Mutating an antibody Fv against a RelE/StbE family toxin

The target was a RelE/StbE family mRNA interferase toxin from a type II toxin-antitoxin system of Pseudomonadota. All structures and binding effects described here were computed, and none was measured in an experiment.

Target sequence: MKTYELKFRETALKEWRQLDSTVRKQFLKKLEERVVTPHVASARLSGMADCYKIKLVASGYRLVYQVVDGELVVLVIAIGKREADEAYRKARTRLG

Starting design: VH: QITLKESGPTLVKPTQTLTLTCTFSGFSDGIAIAGFSWIRQPPGKALEWLASIYFKDKKVYNPSLKSRLTVTKDTSKNQVVLTMTNMDPVDTATYYCARIVRDALKYWGQGTLVTVSS VL: DIQMTQSPSSLSTSVGDRVTITCRASQDISNDLAWYQQKPGKAPKLLIYDASKLLSGVASRFSGSGSGTDFTFTISSLQPEDVATYFCQQYKSLSFTFGQGTKLEIK

The predicted pose of the binder on its target:
Amino acid sequence: MKTYELKFRETALKEWRQLDSTVRKQFLKKLEERVVTPHVASARLSGMADCYKIKLVASGYRLVYQVVDGELVVLVIAIGKREADEAYRKARTRLG
Amino acid sequence: QITLKESGPTLVKPTQTLTLTCTFSGFSDGIAIAGFSWIRQPPGKALEWLASIYFKDKKVYNPSLKSRLTVTKDTSKNQVVLTMTNMDPVDTATYYCARIVRDALKYWGQGTLVTVSS
Amino acid sequence: DIQMTQSPSSLSTSVGDRVTITCRASQDISNDLAWYQQKPGKAPKLLIYDASKLLSGVASRFSGSGSGTDFTFTISSLQPEDVATYFCQQYKSLSFTFGQGTKLEIK
Repeated sequence: MKTYELKFRETALKEWRQLDSTVRKQFLKKLEERVVTPHVASARLSGMADCYKIKLVASGYRLVYQVVDGELVVLVIAIGKREADEAYRKARTRLG
Repeated sequence: QITLKESGPTLVKPTQTLTLTCTFSGFSDGIAIAGFSWIRQPPGKALEWLASIYFKDKKVYNPSLKSRLTVTKDTSKNQVVLTMTNMDPVDTATYYCARIVRDALKYWGQGTLVTVSS
Repeated sequence: DIQMTQSPSSLSTSVGDRVTITCRASQDISNDLAWYQQKPGKAPKLLIYDASKLLSGVASRFSGSGSGTDFTFTISSLQPEDVATYFCQQYKSLSFTFGQGTKLEIK
């Protein structure tokens, strides 16, 4: 079973810890799939190399991760609410 | 950064059961997804894979040793535990735990030497 | 059970020389092969995965090639810090197996 390692940027880890446990568990189920198949074409974000999104429609949260093939890592960059593309804006800033 | 450390007895008598614990230090909520292996290396000899444990408690054992091995994972304690029954002097080796990434072994503990003698 | 046969078992050469180590699998493993470096008294360190892909932070003088059953690990110009034992590992099967190792020394 070929799975990438899941890691968090420090700022994303703070956001992760602040999530309600139900939201965190929902993200973790999605991340279980993404560490096996991290390059998901339909989830790719334009303007950020090898970055992808996970959406939790019911809770209104989004998560941005980057695939770092040279380190075999799925790196969580930002987590935020859907409003004002919060996670996108954070990810752009953190990747700059 | 994830680090791994093996702990347990360094001397075991023949026929006894060996229990080794691998403790992960560093922070990662990815530990529930993580897969881990136990590998041993007799002094001056080749590496031998013993067992792996993956997420959802999937376990794989070296077929030649399967009847002697049990591996468990406790994510609340950041531990993986190996039990090996009926130890024999030929089982004298350095025992490593390792973190599986894409089925390669990206992170290794420093190892612990287990000597089996009467 | 997939057998990995590594050659040579030991090698002594000079700084700056090209080093070549081979692994052969008893059956087709595609590119599911890793190379490790183990220095005396230390745990193995992963250098190469998927037969040819170099991990970040690993020196560019290390390379790997091959697929199927025949695989090659190369150090393009040997450095003093490369003295170690090198192992291949197959992971086509979840029952991992390793080559017996190649001890690399400097003359």

Antibody residues are marked HC (heavy chain) or LC (light chain), and unmarked residues belong to the target. Numbering runs sequentially along each chain and follows no antibody scheme.

The starting design laid its third heavy-chain loop, CDR-H3, along the target's N-terminal stretch, from Lys2 to Glu5, and against Leu72. CDR-H1 reached Leu6 and the helical residues Trp16, Glu32 and Val35, while CDR-H2 met Met1 and Glu32. The light chain touched Lys2 and the segment from Asp69 to Leu72. Each candidate was built on and compared with the baseline, the best design up to that point.

Candidate 1. The HC R102W variant was predicted to bind far more strongly than the starting design. HC Arg102 had held its positive charge close to Lys2. Tryptophan kept the backbone hydrogen bond with Thr3 and the contacts with Tyr4 and Leu72, and also lay against Lys2 and Thr3. Trading repulsion for a broad neutral surface probably explained the gain. This became the baseline.

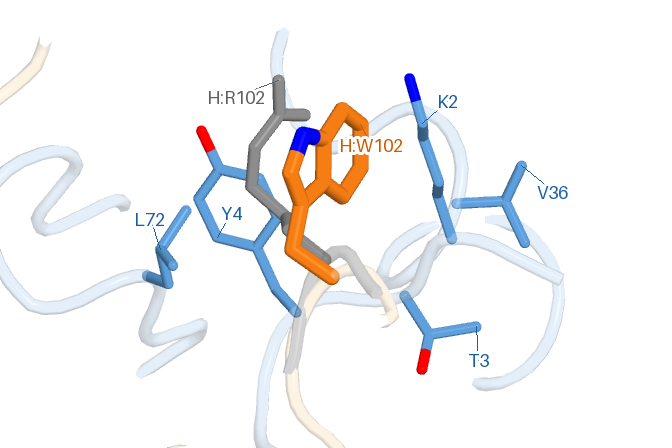
HC R102W with target Lys2, Thr3, Tyr4 and Leu72, showing the old side chain in gray, the new one in orange and target residues in blue. Here and below, any dashes link polar atoms that lie close in one sampled model; only those that persist from model to model count as bonds in the text.

Candidate 2. Summary for HC S28D: a large predicted setback. HC Ser28 had rested against Phe8 and Leu13, whereas aspartate found no lasting contact in this design. HC Phe55 and HC Asp103 also lost hold of Met1, suggesting a shift that spread beyond the mutated loop.

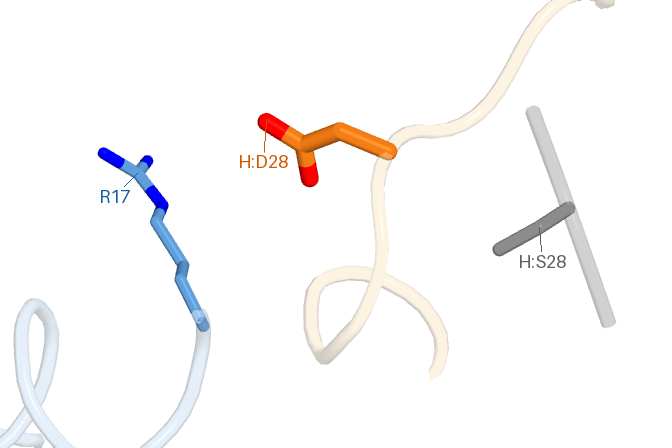
HC S28D with target Arg17, the old binder superimposed on the new pose.

Candidate 3. The modelled outcome of HC I33L for target engagement was an improvement. Leucine kept isoleucine's contacts with Leu6, Glu32 and Val35 and added Leu28 and Leu31. HC Ala32 also met Leu28, although HC Asp103 lost a hydrogen bond to the Lys2 backbone. Branching farther from the backbone probably let leucine reach deeper into this hydrophobic patch. The mutation was carried forward.

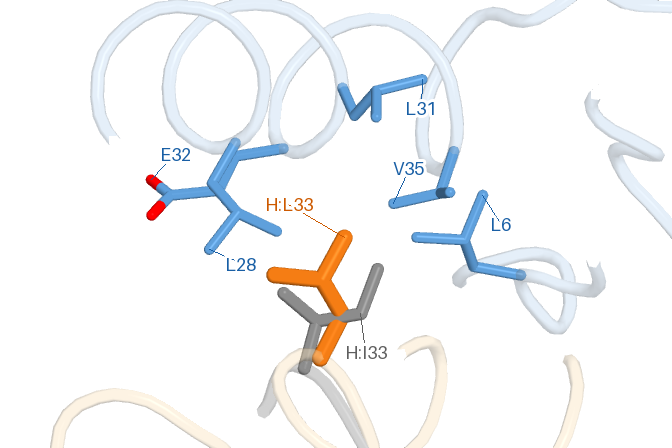
HC I33L with target Leu6, Leu28, Leu31, Glu32 and Val35.

Candidate 4. Given HC K56G, the antibody was expected to bind much worse. HC Lys56 had formed a salt bridge with Glu32, and glycine made no stable contact. Losing that charge pair was the likely cause, perhaps along with a more flexible CDR-H2.

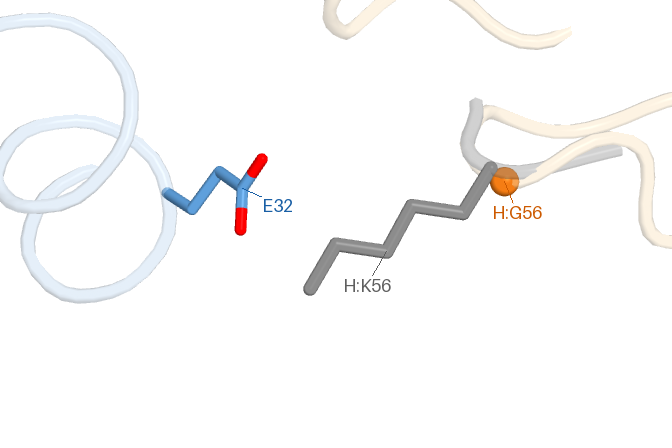
HC K56G with target Glu32.

Candidate 5. The HC L33T variant was predicted to bind far more weakly than the baseline. Where leucine had nestled among Leu6, Leu28, Leu31, Glu32 and Val35, threonine only grazed Thr3, Leu6 and Glu32. It was presumably too short and polar for this patch.

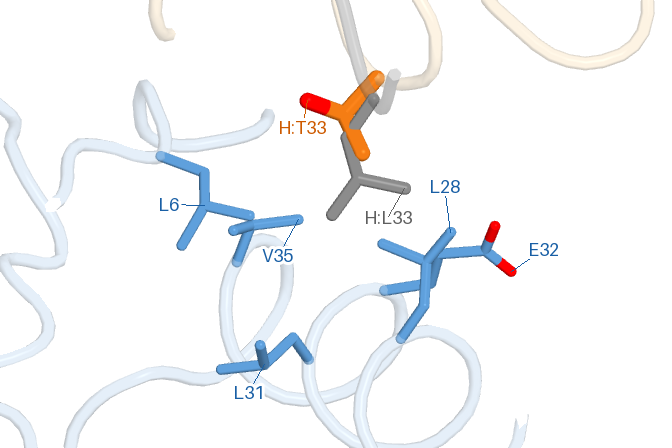
HC L33T with target Leu6, Leu28, Leu31, Glu32 and Val35.

Candidate 6. Summary for LC L55Q: a large setback in predicted binding. LC Leu55 had only brushed Gly70, Glu71 and Leu72, and the variant could not be placed reliably on the target. Such light contacts did not explain so large a loss.

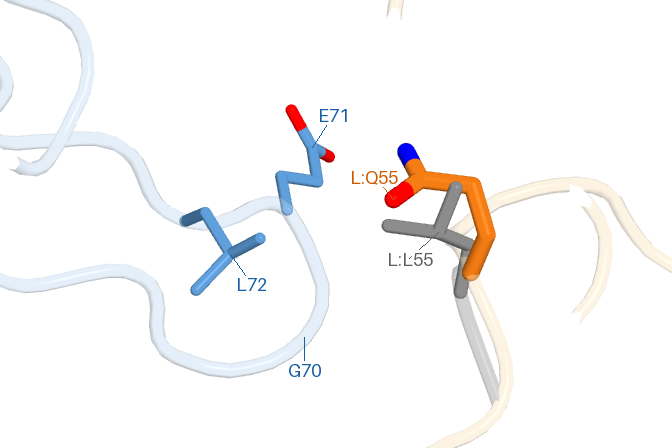
LC L55Q superimposed on the earlier pose, with target Gly70, Glu71 and Leu72.

Candidate 7. The computed outcome of HC D103S for engagement was a loss. Serine preserved the hydrogen bond to the Met1 backbone but gave up aspartate's packing against Met1 and Lys2. A negative charge may also have suited the nearby lysine. A new contact between LC Leu94 and Met1 did not compensate.

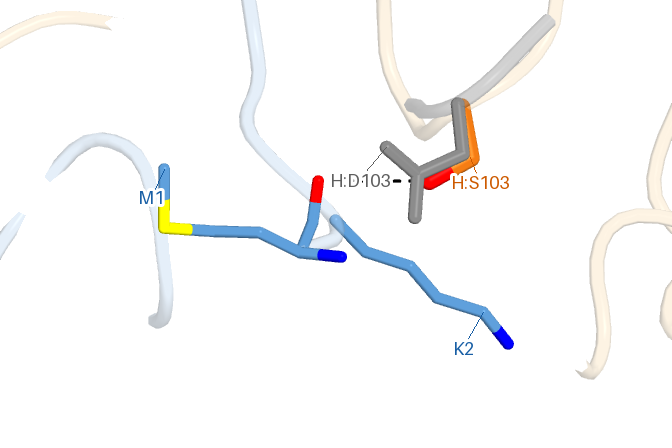
HC D103S with target Met1 and Lys2.

Candidate 8. With HC G30L, the antibody was expected to bind worse. HC Gly30 had skimmed Leu6 and Phe8, and leucine pressed against both and against Trp16. However, HC Asp29 lost its hydrogen bond and packing with Trp16, and HC Ala32 left Leu28. The added bulk seemed to gain contacts at its neighbours' expense.

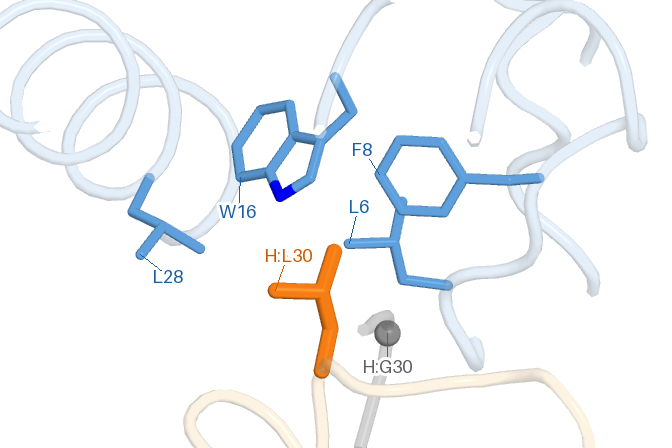
HC G30L with target Leu6, Phe8, Trp16 and Leu28.

Candidate 9. The HC S28D + HC G35S variant was predicted to bind more strongly, and became the baseline. HC Ser28 had touched only Leu13, while aspartate also met Lys7 and Phe8 and hydrogen-bonded to the Phe8 backbone. HC position 35 made no lasting target contact before or after, and some contacts with Met1 disappeared. Aspartate had fared badly in candidate 2, so HC Ser35, HC Leu33 or both may have helped position it. Neither new mutation could be credited alone.

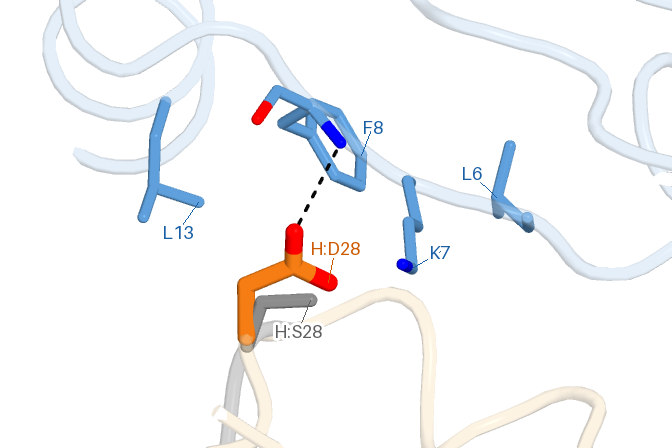
HC S28D with target Leu6, Lys7, Phe8 and Leu13.

Candidate 10. Summary for HC G30L on the updated baseline: a large predicted setback. Leucine again reached Leu6, Phe8 and Trp16. This time HC Asp28 lost its hydrogen bond to Phe8, HC Asp29 left Leu13 and HC Ala32 left Leu28, again suggesting a displaced loop.

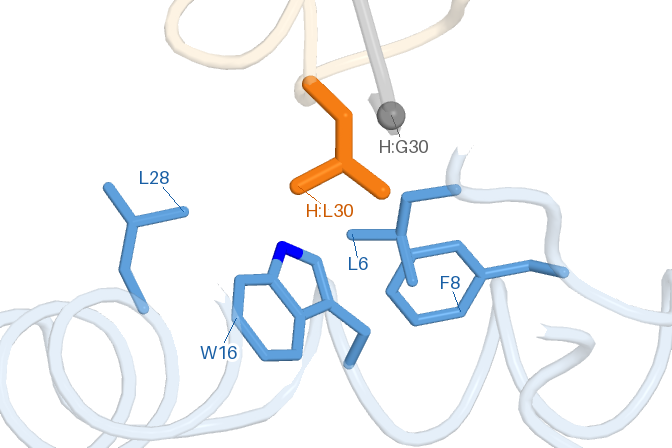
HC G30L with target Leu6, Phe8, Trp16 and Leu28.

Candidate 11. The modelled outcome of HC G30F for engagement was a large loss. The ring covered Leu6, Phe8, Trp16 and Leu28, far more than glycine had, but HC Asp28 parted from Phe8 and HC Asp29 from Leu13. Matching the hydrophobic surface apparently mattered less than preserving the loop's fit.

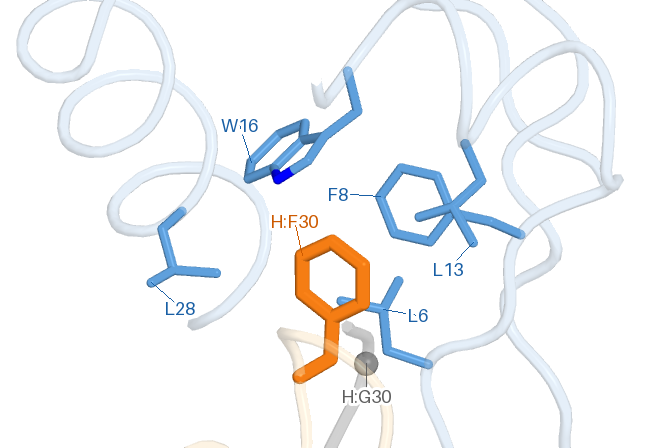
HC G30F with target Leu6, Phe8, Leu13, Trp16 and Leu28.

Candidate 12. Given HC K106G + LC L55Y, the antibody was expected to bind much worse. HC Lys106 had supplied a salt bridge to Glu5 and a hydrogen bond to the Glu71 backbone, while LC Leu55 lay lightly against Gly70 through Leu72. No dependable arrangement emerged for the variant. The missing charge, the larger tyrosine or both could have been responsible.

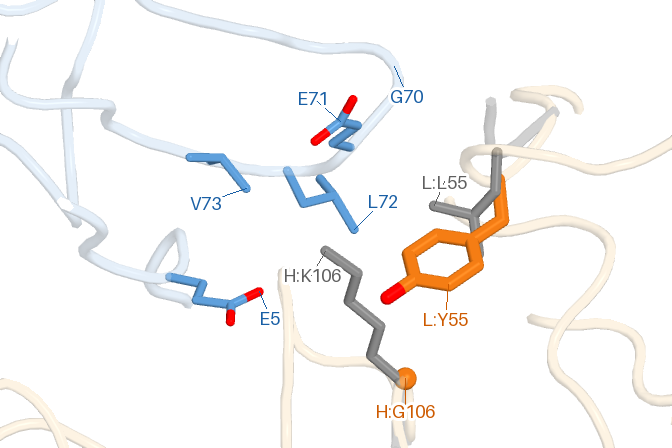
HC K106G + LC L55Y superimposed on the earlier pose, with target Glu5, Gly70, Glu71 and Leu72.

Candidate 13. The HC D29W + HC W102Q variant was predicted to bind far more weakly. HC Asp29 had paired with Arg17 and rested on Leu13 and Trp16, whereas HC Trp29 held no stable contact. Nearby, HC Asp28 left Phe8 and HC Ala32 left Leu28. HC Gln102 kept its predecessor's partners and added a hydrogen bond to the Thr3 backbone. This pointed toward damage in CDR-H1, although neither mutation was tested separately.

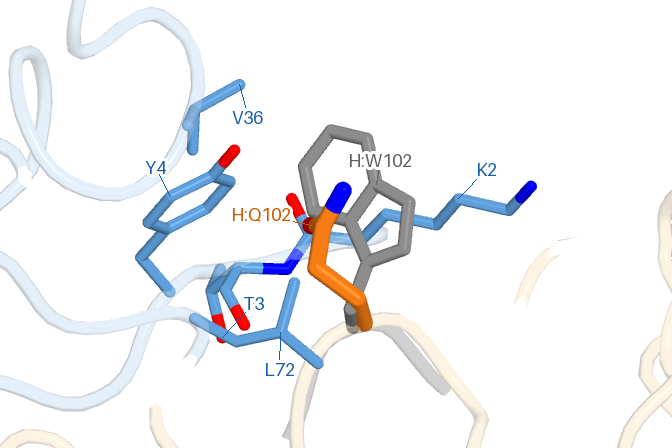
HC W102Q with target Lys2, Thr3, Tyr4 and Leu72.

Candidate 14. Summary for HC K106H: a predicted setback. Histidine merely grazed Leu72, probably being too short and too weakly charged to replace lysine's bonds to Glu5 and Glu71. Light-chain hydrogen bonds to Asp69 and Gly70 were lost too, and new heavy-chain contacts with Met1 and Val35 did not make up the difference.

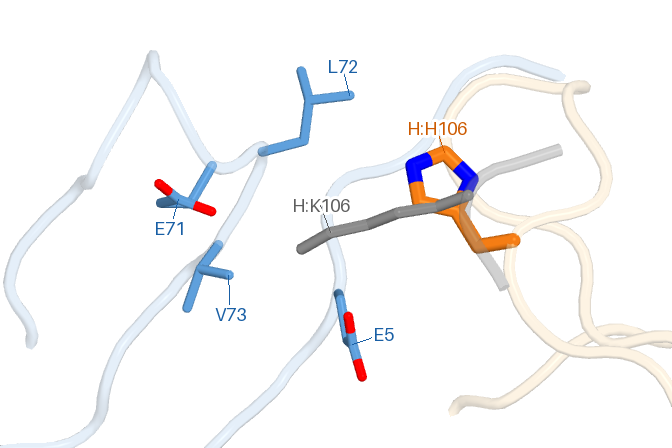
HC K106H with target Glu5, Glu71, Leu72 and Val73.

Candidate 15. The computed outcome of HC G30W + LC S56N for engagement was a loss. Unlike glycine, tryptophan hydrogen-bonded to the Leu6 backbone and lay firmly against Leu6, Phe8 and Leu13. HC Asp28 exchanged Phe8 and Leu13 for a salt bridge with Arg17, and HC Asp29 paired with Arg24, suggesting a rearranged loop. LC Asn56 kept the backbone-to-backbone bond with Gly70 but lost serine's additional hydrogen bond there. Either mutation could have contributed.

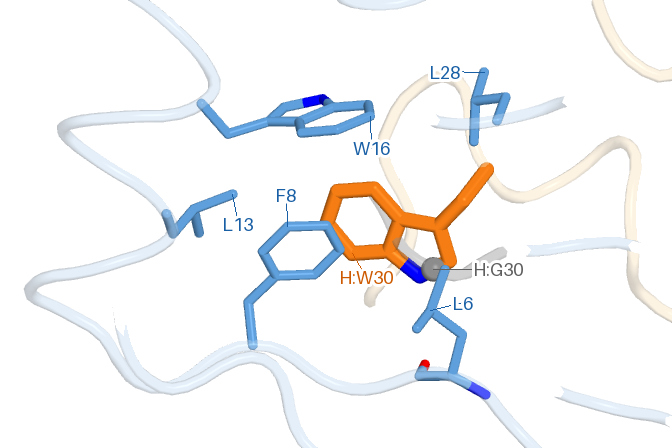
HC G30W with target Leu6, Phe8, Leu13, Trp16 and Leu28.

Candidate 16. With HC D29M + LC Y49N, the antibody was expected to bind worse. Methionine retained Leu13 and Trp16 and added Phe8, but could not form aspartate's salt bridge with Arg17. LC Asn49 still touched Leu72 but lacked tyrosine's hydrogen bond to the Asp69 backbone. Each mutation removed a polar interaction, so their shares of the loss remained unknown.

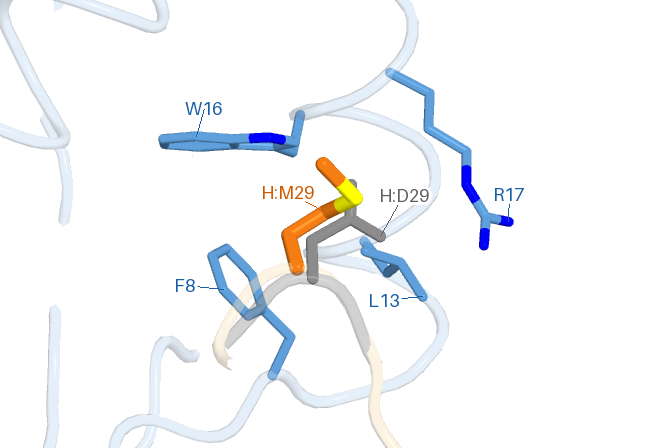
HC D29M with target Phe8, Leu13, Trp16 and Arg17.

The best design overall was candidate 9, carrying HC S28D + HC I33L + HC G35S + HC R102W. It was predicted to bind far better than the starting design, and its interface was modelled with confidence.

Final design: VH: QITLKESGPTLVKPTQTLTLTCTFSGFDDGIALASFSWIRQPPGKALEWLASIYFKDKKVYNPSLKSRLTVTKDTSKNQVVLTMTNMDPVDTATYYCARIVWDALKYWGQGTLVTVSS VL: DIQMTQSPSSLSTSVGDRVTITCRASQDISNDLAWYQQKPGKAPKLLIYDASKLLSGVASRFSGSGSGTDFTFTISSLQPEDVATYFCQQYKSLSFTFGQGTKLEIK

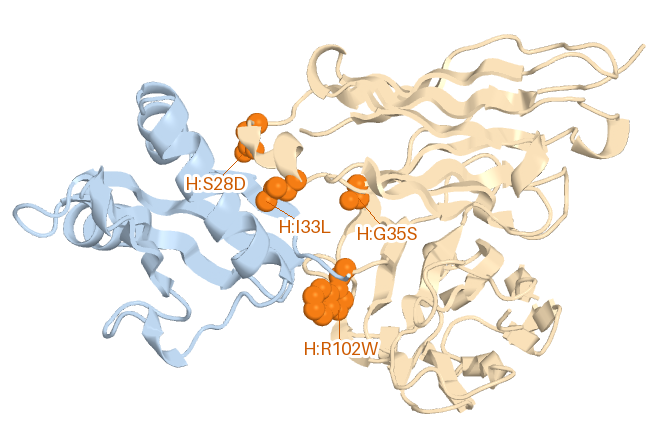
The whole final complex, with the target in pale blue, the binder in pale orange and side chains that differ from the start as orange spheres.

For this target, the predictions favored leucine at HC position 33 to fill the patch around Leu6, Leu28 and Leu31, and tryptophan over arginine at HC position 102 beside Lys2. Around these anchors they favored complementary charges: HC Lys56 for Glu32, HC Lys106 for Glu5 and HC Asp103 near Lys2. The final model also paired HC Arg99 with Glu5 and LC Asp32 with Lys2, though neither was varied. Support for HC Asp29 facing Arg17, and for LC Tyr49 and LC Ser56 bonding to the target backbone, came only from paired mutations. HC Asp28 was favored only in the company of HC Leu33 and HC Ser35.

The predictions argued against bulk at HC Gly30, a short polar residue at HC position 33, glutamine in place of LC Leu55, and the removal of existing salt bridges. Above all, they favored keeping CDR-H1 seated against Phe8, Leu13 and Trp16 over adding a large side chain that unsettled its neighbours.